Researcher: The target is a HigB family toxin from a type II toxin-antitoxin system of an Acidobacteriota bacterium. Its site combines tyrosine-rich strands with nearby arginines.

Target sequence: MYTISRRKLREFWEKKENTGSTAVLDAWYKAMDGGEWRNISDLRETFPHADLVGRCTVFNVGGNKFRIIAYINFRTQRCYILHVLTHKENDREAWKKDCGC

Starting minibinder, 90 residues: SIEELVPDTLAEYSMIIKHIDEEDEEVVEDIVEIVERNPKLAELIYRATVRKYNEAIERNIKRSRERVRRLRKLIRKFREKFRKFKEANQ

Backbone model:
């Protein structure tokens, strides 16, 4: 699925506090960019913990250390990365407003 | 306000337009696809999209001008230091 963009992940892992995230986020990107899925149930065969929260799809990456908030258009096979968060940033749940929650 | 028409469509647009700085043609294609599915929103989406791209253009022009100014200052500084170096070696 065409994933927009690796730059947003790179900006996150280039922060000094996030240097441990590079391998797991890049692995997620490669898996997401290289695959095709018709719906959330199909996506969960590859990403078992992917959750639909309003209009967004939420991925846990690196166990529970990092979270990716994305908008997935299954019709066009495009994934828009909205937020890349640490566990601490996720606890504020500010991203839910973007997702209709 | 009374009955927002197609709030899911505006939310979809809002999520996509945040990626305008990626300079990716697929962003444009997805916006056009939204308009084609929702002709009632075409003018609203058109005006908002043009505004966002114009804002991005203006940011890049400003950033480029500032970068040129910095490089010109650095080359002037280099020339001055080099002149002093040459004088010290005579």
């Amino acid at each position: 699925m065409y994933t927009i963009s690796r730059r947003k992940l790179r900006e996150f892992w280039e922060k000094k506090e996030n240097t441990g995230s590079t391998a797991v986020l890049d692995a997620w990107y490669k898996a997401m960019d290289g695959g095709e899925w018709r719906n959330i149930s199909d996506l969960r065969e590859t990403f078992p913990h992917a959750d639909l929260v309003g209009r967004c799809t939420v991925f846990n990456v690196g166990g529970n250390k990092f979270r990716i908030i994305a908008y997935i258009n299954f019709r066009t096979q495009r994934c828009y990365i909205l937020h890349v968060l640490t566990h601490k940033e996720n606890d504020r749940e500010a991203w839910k407003k973007d997702c209709g929650c | 306000s009374i009955e927002e028409l197609v709030p899911d469509t505006l939310a979809e647009y809002s999520m996509i337009i945040k990626h305008i700085d990626e300079e990716d043609e697929e962003v444009v294609e997805d916006i056009v696809e939204i308009v084609e599915r929702n002709p009632k929103l075409a003018e609203l989406i058109y005006r908002a999209t043009v505004r966002k791209y114009n804002e991005a253009i203006e940011r890049n022009i400003k950033r480029s001008r500032e970068r040129v100014r910095r490089l010109r200052k650095l080359i002037r500084k280099f020339r001055e230091k080099f002149r002093k170096f040459k004088e010290a070696n005579q």

How do they meet?

Modeller: The binder's first helix covers target Tyr71, Tyr80 and Leu82, while its second offers acidic side chains to target Arg75 and Arg78. Every structure and binding outcome here comes from computation, not measurement.

Researcher: Is Pro7Asp + Asp24Leu predicted to bind better, worse or the same as the start?

Modeller: Worse, so the start remains the running best. Binder Pro7 only grazes target Arg55, but Asp24 hydrogen-bonds to target Tyr2, which leucine's side chain cannot do. That may matter, though the variant has no reliable placement to inspect.

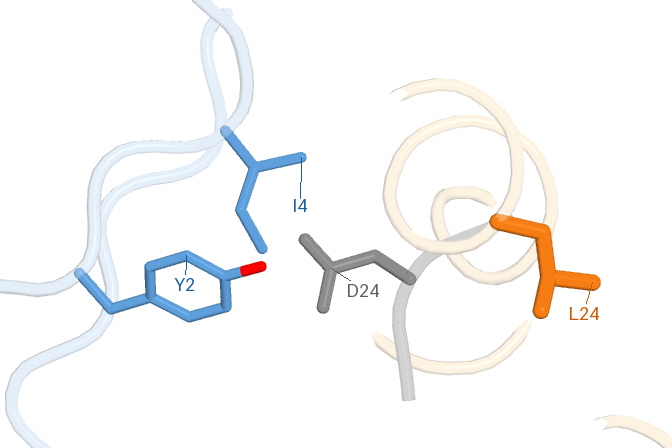
Asp24Leu beside target Tyr2 and Ile4, with the old side chain gray, the new one orange and target residues blue. Throughout, dashed lines are the polar contacts of just the one model drawn; the description keeps to bonds found in a majority of the models.

Researcher: Would Met15Ile + Glu26Asn + Lys40Glu be expected to raise or lower binding?

Modeller: Raise it, most likely, and this becomes the running best. Ile15 keeps methionine's contacts with target Arg55, Tyr71 and Leu82. Asn26 still rests against target Tyr2 and Arg78 and adds a hydrogen bond to the latter, a possible source of the gain. Binder position 40 makes no lasting contact either way.

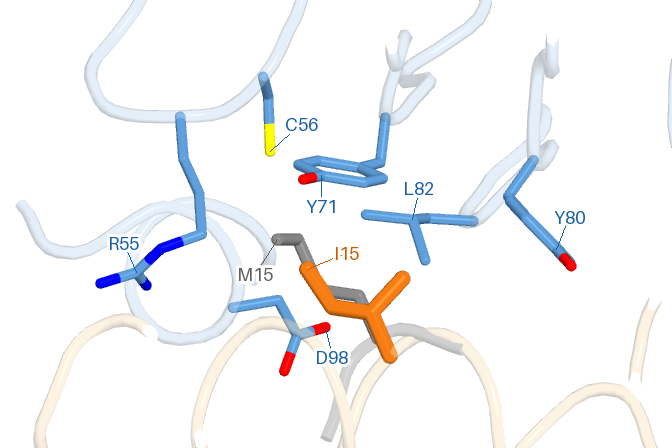
Met15Ile among target Arg55, Tyr71 and Leu82.

Researcher: Does Glu12Lys + His19Glu improve predicted binding?

Modeller: No, it makes it far worse, with no dependable bound arrangement. Glu12 hydrogen-bonds to target Tyr71 and Asn73 and pairs with target Arg75, which lysine would probably repel. Replacing His19 also puts a charge where a ring lies against target Ile4 and Tyr80.

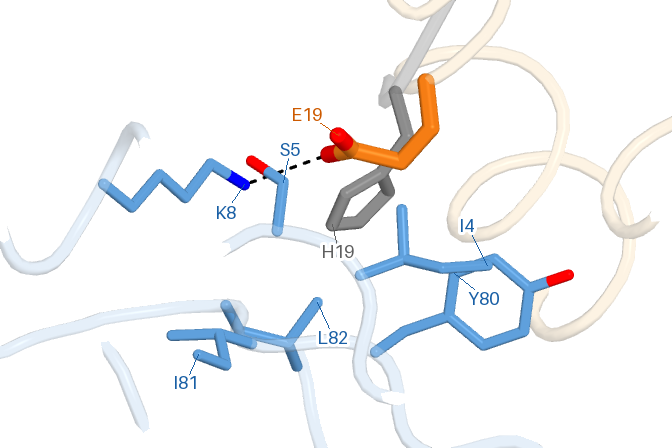
His19Glu near target Ile4, Tyr80 and Ile81.

Researcher: Asp8His + Asp30Glu + Arg37Gly: good idea or bad idea?

Modeller: Bad idea; predicted binding drops. Binder position 8 still only brushes target Arg55. Glu30 keeps the salt bridge to target Arg78 and adds hydrogen bonds to target Asn73 and Thr76, though it stops packing against that arginine. Gly37 loses contact with target Arg75 and, being flexible, may loosen the second helix.

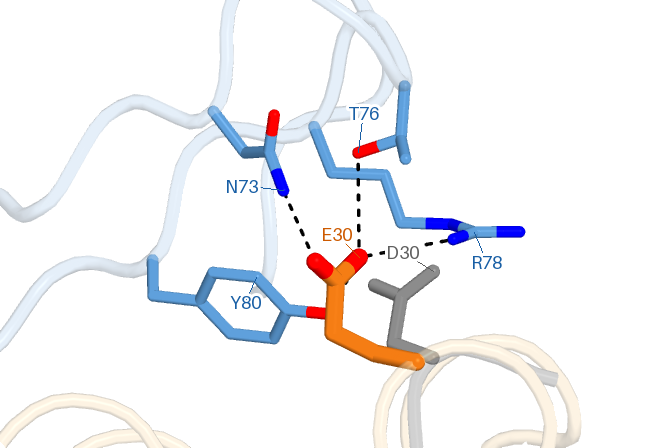
Asp30Glu with target Asn73, Thr76, Arg78 and Tyr80.

Researcher: Following Asp8Gln + Ile15Ser + Arg37Asp, how does the binder compare with the running best?

Modeller: It is predicted to bind far worse, and its position becomes uncertain. Small, polar serine probably cannot fill Ile15's place against target Tyr71 and Leu82. The other swaps alter charges near target Arg55 and Arg75, so the blame may be shared.

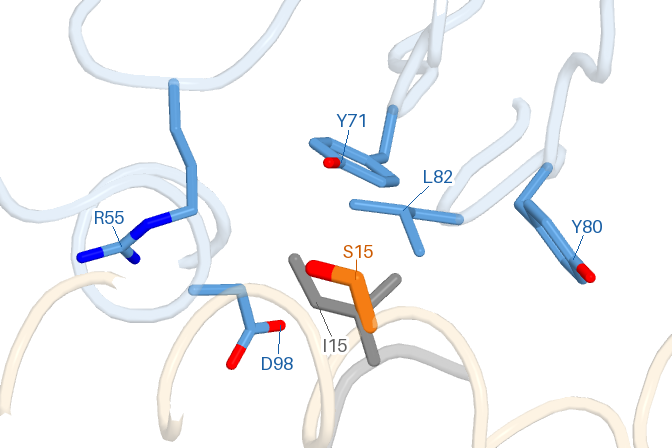
Ile15Ser facing target Arg55, Tyr71 and Leu82.

Researcher: What would you expect Asp8Lys + Lys18Ile to do to binding strength?

Modeller: Probably weaken it greatly; no convincing complex is predicted. Isoleucine cannot keep Lys18's salt bridge to target Asp98, and Lys8 brings a positive charge near target Arg55. Both could spoil the charge match.

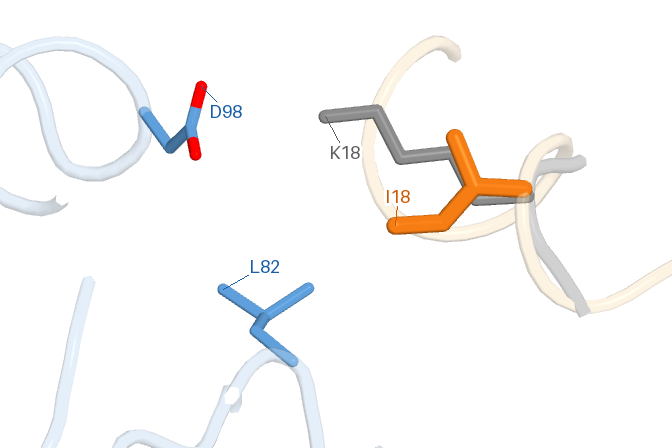
Lys18Ile beside target Leu82 and Asp98.

Researcher: Is Ala11Glu + Asn26Arg + Asp30Trp better, worse or the same for binding?

Modeller: Far worse in the prediction, which leaves the new contacts unresolved. Asn26 and Asp30 both engage target Arg78, so adding a positive charge and trading the acid for a bulky ring plausibly disrupts that patch. Glu11 also needs more room than the alanine resting against target Arg55.

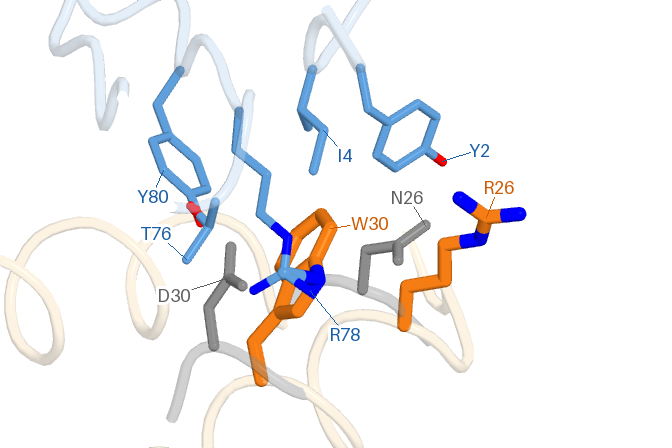
Asp30Trp and Asn26Arg near target Tyr2, Arg78 and Tyr80.

Researcher: Would Glu22Lys + Asp24Asn + Glu33Tyr be expected to raise or lower binding?

Modeller: Lower it sharply, most likely. Glu22 hydrogen-bonds to target Ser5, Asp24 to target Tyr2, and Glu33 pairs with target Arg75. Stripping these acids may suit an arginine-rich surface poorly, although there is no trustworthy structure of the variant to confirm it.

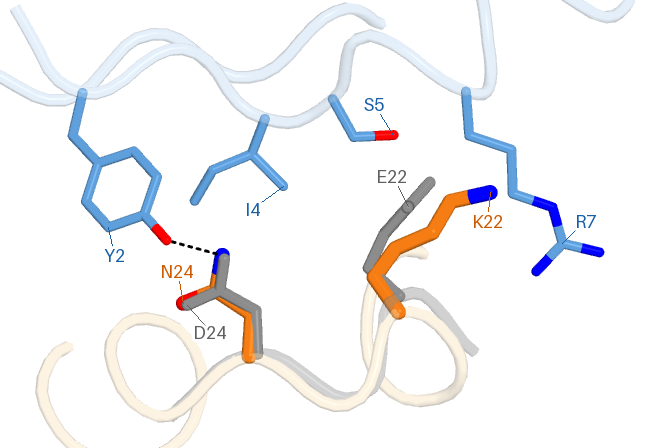
Glu22Lys and Asp24Asn with target Tyr2, Ile4, Ser5 and Arg7.

Researcher: Does Pro7Leu + His19Phe improve predicted binding?

Modeller: Yes, greatly, and both swaps join the running best. Phe19 gives up histidine's contact with target Ile4 and its hydrogen bond to the target Ile81 backbone, settling against target Tyr80, Ile81 and Leu82. A nonpolar ring plausibly suits that greasy patch better. Elsewhere, binder Ile16 reaches target Tyr71, and binder Asp30 gains hydrogen bonds to target Asn73 and Thr76, while binder Glu12 loses its bond to that asparagine. Leu7 makes no steady contact, but removing proline could stabilize the helix, so neither swap gets sole credit.

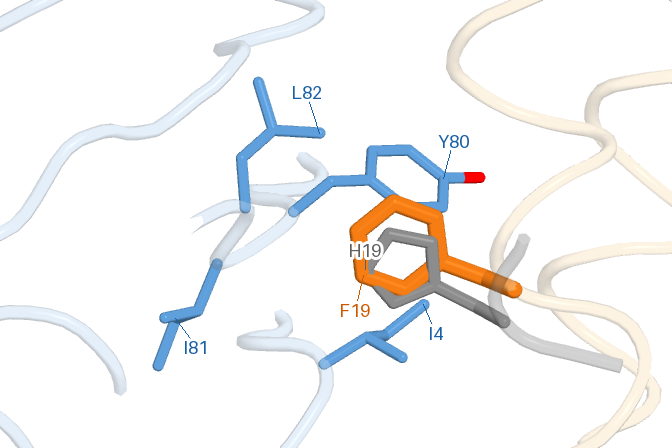
His19Phe among target Ile4, Tyr80, Ile81 and Leu82.

Researcher: Glu12Asp + Phe19Val: good or bad for binding?

Modeller: Bad; predicted binding drops steeply. The shorter Asp12 pairs with target Arg55 instead of Arg75. Val19 still touches target Tyr80 but no longer reaches Ile81 or Leu82 beside it. A new salt bridge from binder Glu22 to target Lys8 apparently cannot compensate.

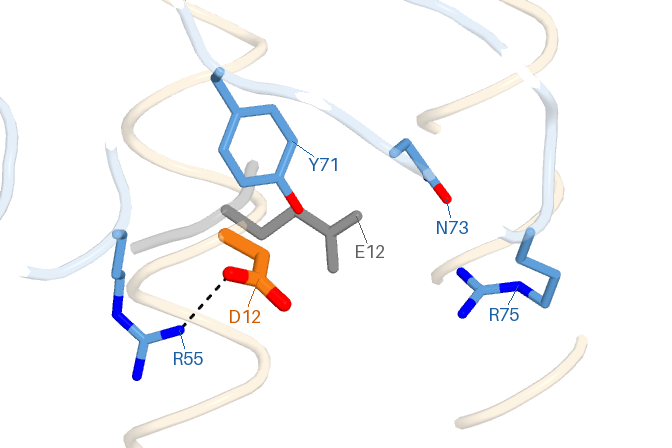
Glu12Asp with target Arg55, Tyr71, Asn73 and Arg75.

Researcher: After Glu12Ile + Asp24Glu + Arg37Glu, how does the binder compare?

Modeller: It is predicted to bind far worse than the running best. Ile12 stays against target Tyr71 but loses the hydrogen bond to it and the salt bridge to target Arg75. Glu24 preserves the contacts with target Tyr2, and Glu37 turns a like-charge encounter with target Arg75 into a salt bridge. Pairing with that arginine from elsewhere seems insufficient.

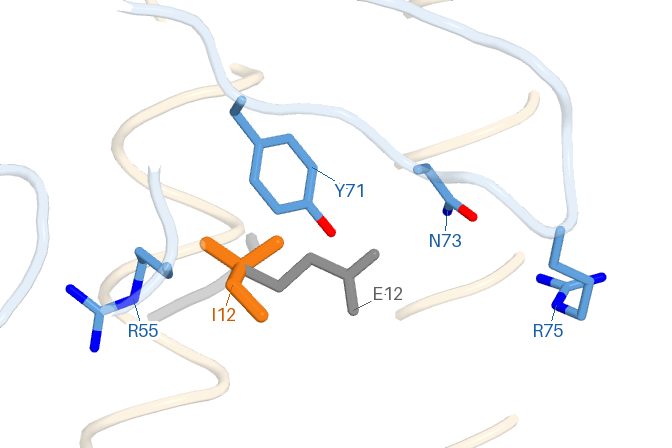
Glu12Ile near target Tyr71, Asn73 and Arg75.

Researcher: What would you expect from Asp8Leu + Ile15Leu + Lys18Ser?

Modeller: Weaker binding, by the prediction. Leu15 retains target Tyr71 and Leu82, but binder positions 8, 11 and 15 all lose touch with target Arg55. Ser18 drops the salt bridge to target Asp98. The first helix may therefore be less well anchored.

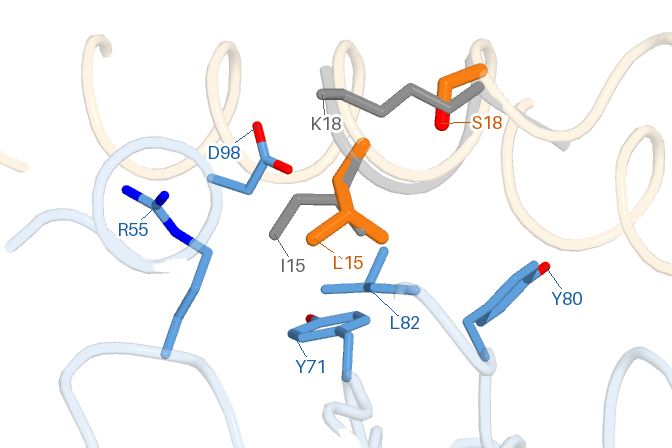
Ile15Leu and Lys18Ser with target Arg55, Tyr71, Leu82 and Asp98.

Researcher: Is Asp8Lys + Glu22Asn + Asp30Leu better, worse or the same as the running best?

Modeller: Far worse in predicted binding, with no settled placement. Leucine cannot reproduce Asp30's hydrogen bonds to target Asn73, Thr76 and Tyr80 or its salt bridge to target Arg78. Asn22 lacks the charge that pairs with target Arg7, and Lys8 may repel target Arg55.

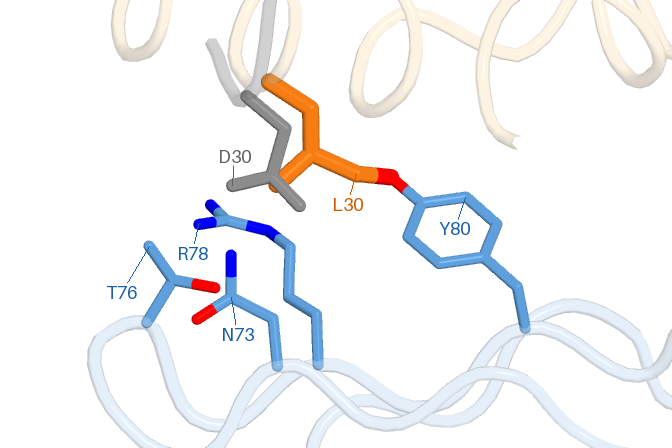
Asp30Leu among target Asn73, Thr76, Arg78 and Tyr80.

Researcher: Would Glu29Tyr + Arg37Ser be expected to raise or lower binding?

Modeller: Lower it, most likely. Tyr29 merely skims target Arg78, where glutamate forms a salt bridge. Ser37 loses contact with target Arg75, and binder Glu12's salt bridge to that residue disappears too. These losses seem to outweigh any relief from separating two arginines.

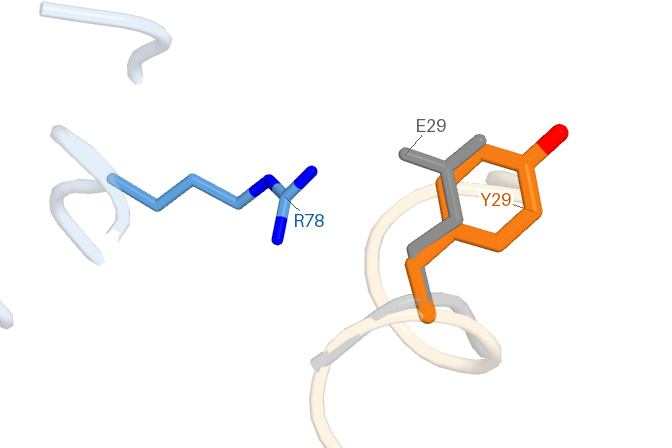
Glu29Tyr beside target Arg78.

Researcher: Does Ile61Arg + Ile75Leu improve predicted binding?

Modeller: Yes, by a large margin, making this the running best. These binder positions sit in the third and fourth helices, and neither steadily touches the target before or after. The contacts do not explain this round; an effect on the binder's own fold is only a possibility.

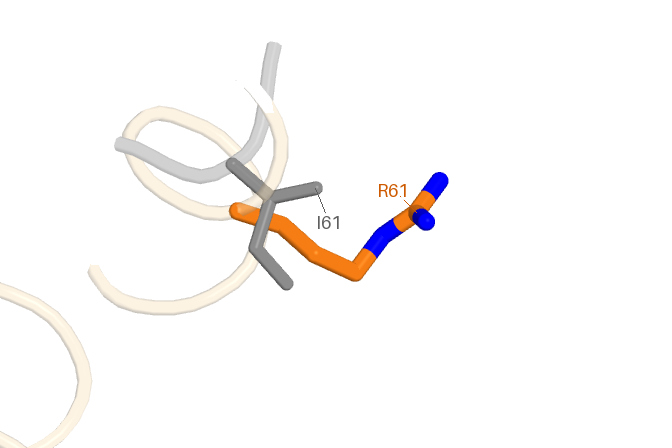
Ile61Arg on the binder, with no target residue close enough to be drawn.

Researcher: Glu12Trp + Lys18Leu + Val27Ile: good idea or bad idea?

Modeller: Bad idea; predicted binding falls a long way. Trp12 lies against target Tyr71 and Asn73 without glutamate's hydrogen bond or salt bridge, and Leu18 loses the pairing with target Asp98. Binder Asp30 also lets go of target Asn73 and Thr76. Ile27 meets target Tyr80 more fully than valine, but that apparently cannot replace the polar contacts.

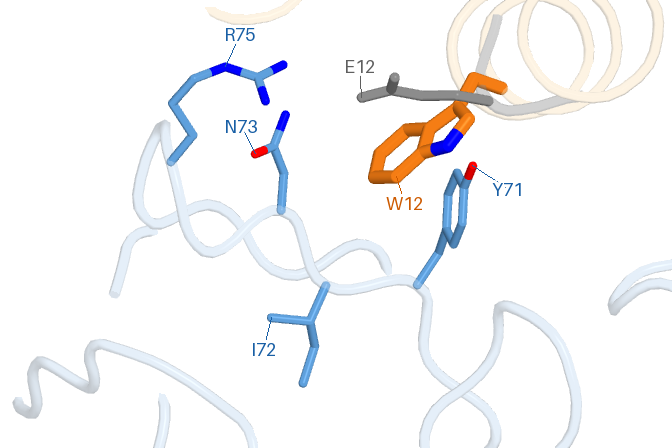
Glu12Trp with target Tyr71, Asn73 and Arg75.

Researcher: Which design comes out best overall?

Modeller: The one carrying Pro7Leu + Met15Ile + His19Phe + Glu26Asn + Lys40Glu + Ile61Arg + Ile75Leu. It is predicted to bind far better than the start, with a confidently modelled interface.

Its sequence: SIEELVLDTLAEYSIIIKFIDEEDENVVEDIVEIVERNPELAELIYRATVRKYNEAIERNRKRSRERVRRLRKLLRKFREKFRKFKEANQ

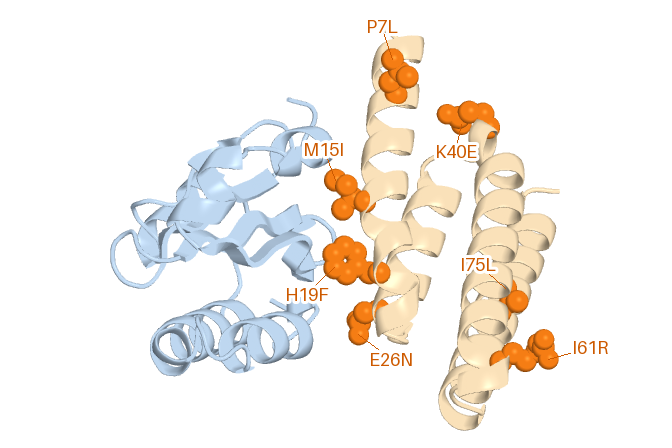
The whole final complex, with the target pale blue, the binder pale orange and side chains that differ from the start as orange spheres.

Researcher: What does this target want from a binder?

Modeller: The predictions favor a nonpolar center on the first helix, with binder Ile15, Ile16 and an aromatic Phe19 covering target Tyr71, Tyr80, Ile81 and Leu82. Around it they favor matched charges: binder Glu12 and Glu33 for target Arg75, binder Glu29 and Asp30 for target Arg78, binder Glu22 for target Arg7, and binder Lys18 for target Asp98. Binder Asp24 and Asn26 add hydrogen bonds to target Tyr2.

They disfavor shrinking the central side chains, adding positive charges near the target's arginines, and trading salt bridges for nonpolar bulk. Length may matter too, since rounds exchanging one acid for the other at binder positions 12 and 30 lose ground. So does every round replacing binder Arg37, despite its positive neighbor. Because the swaps always come in groups, each single-position preference remains an inference.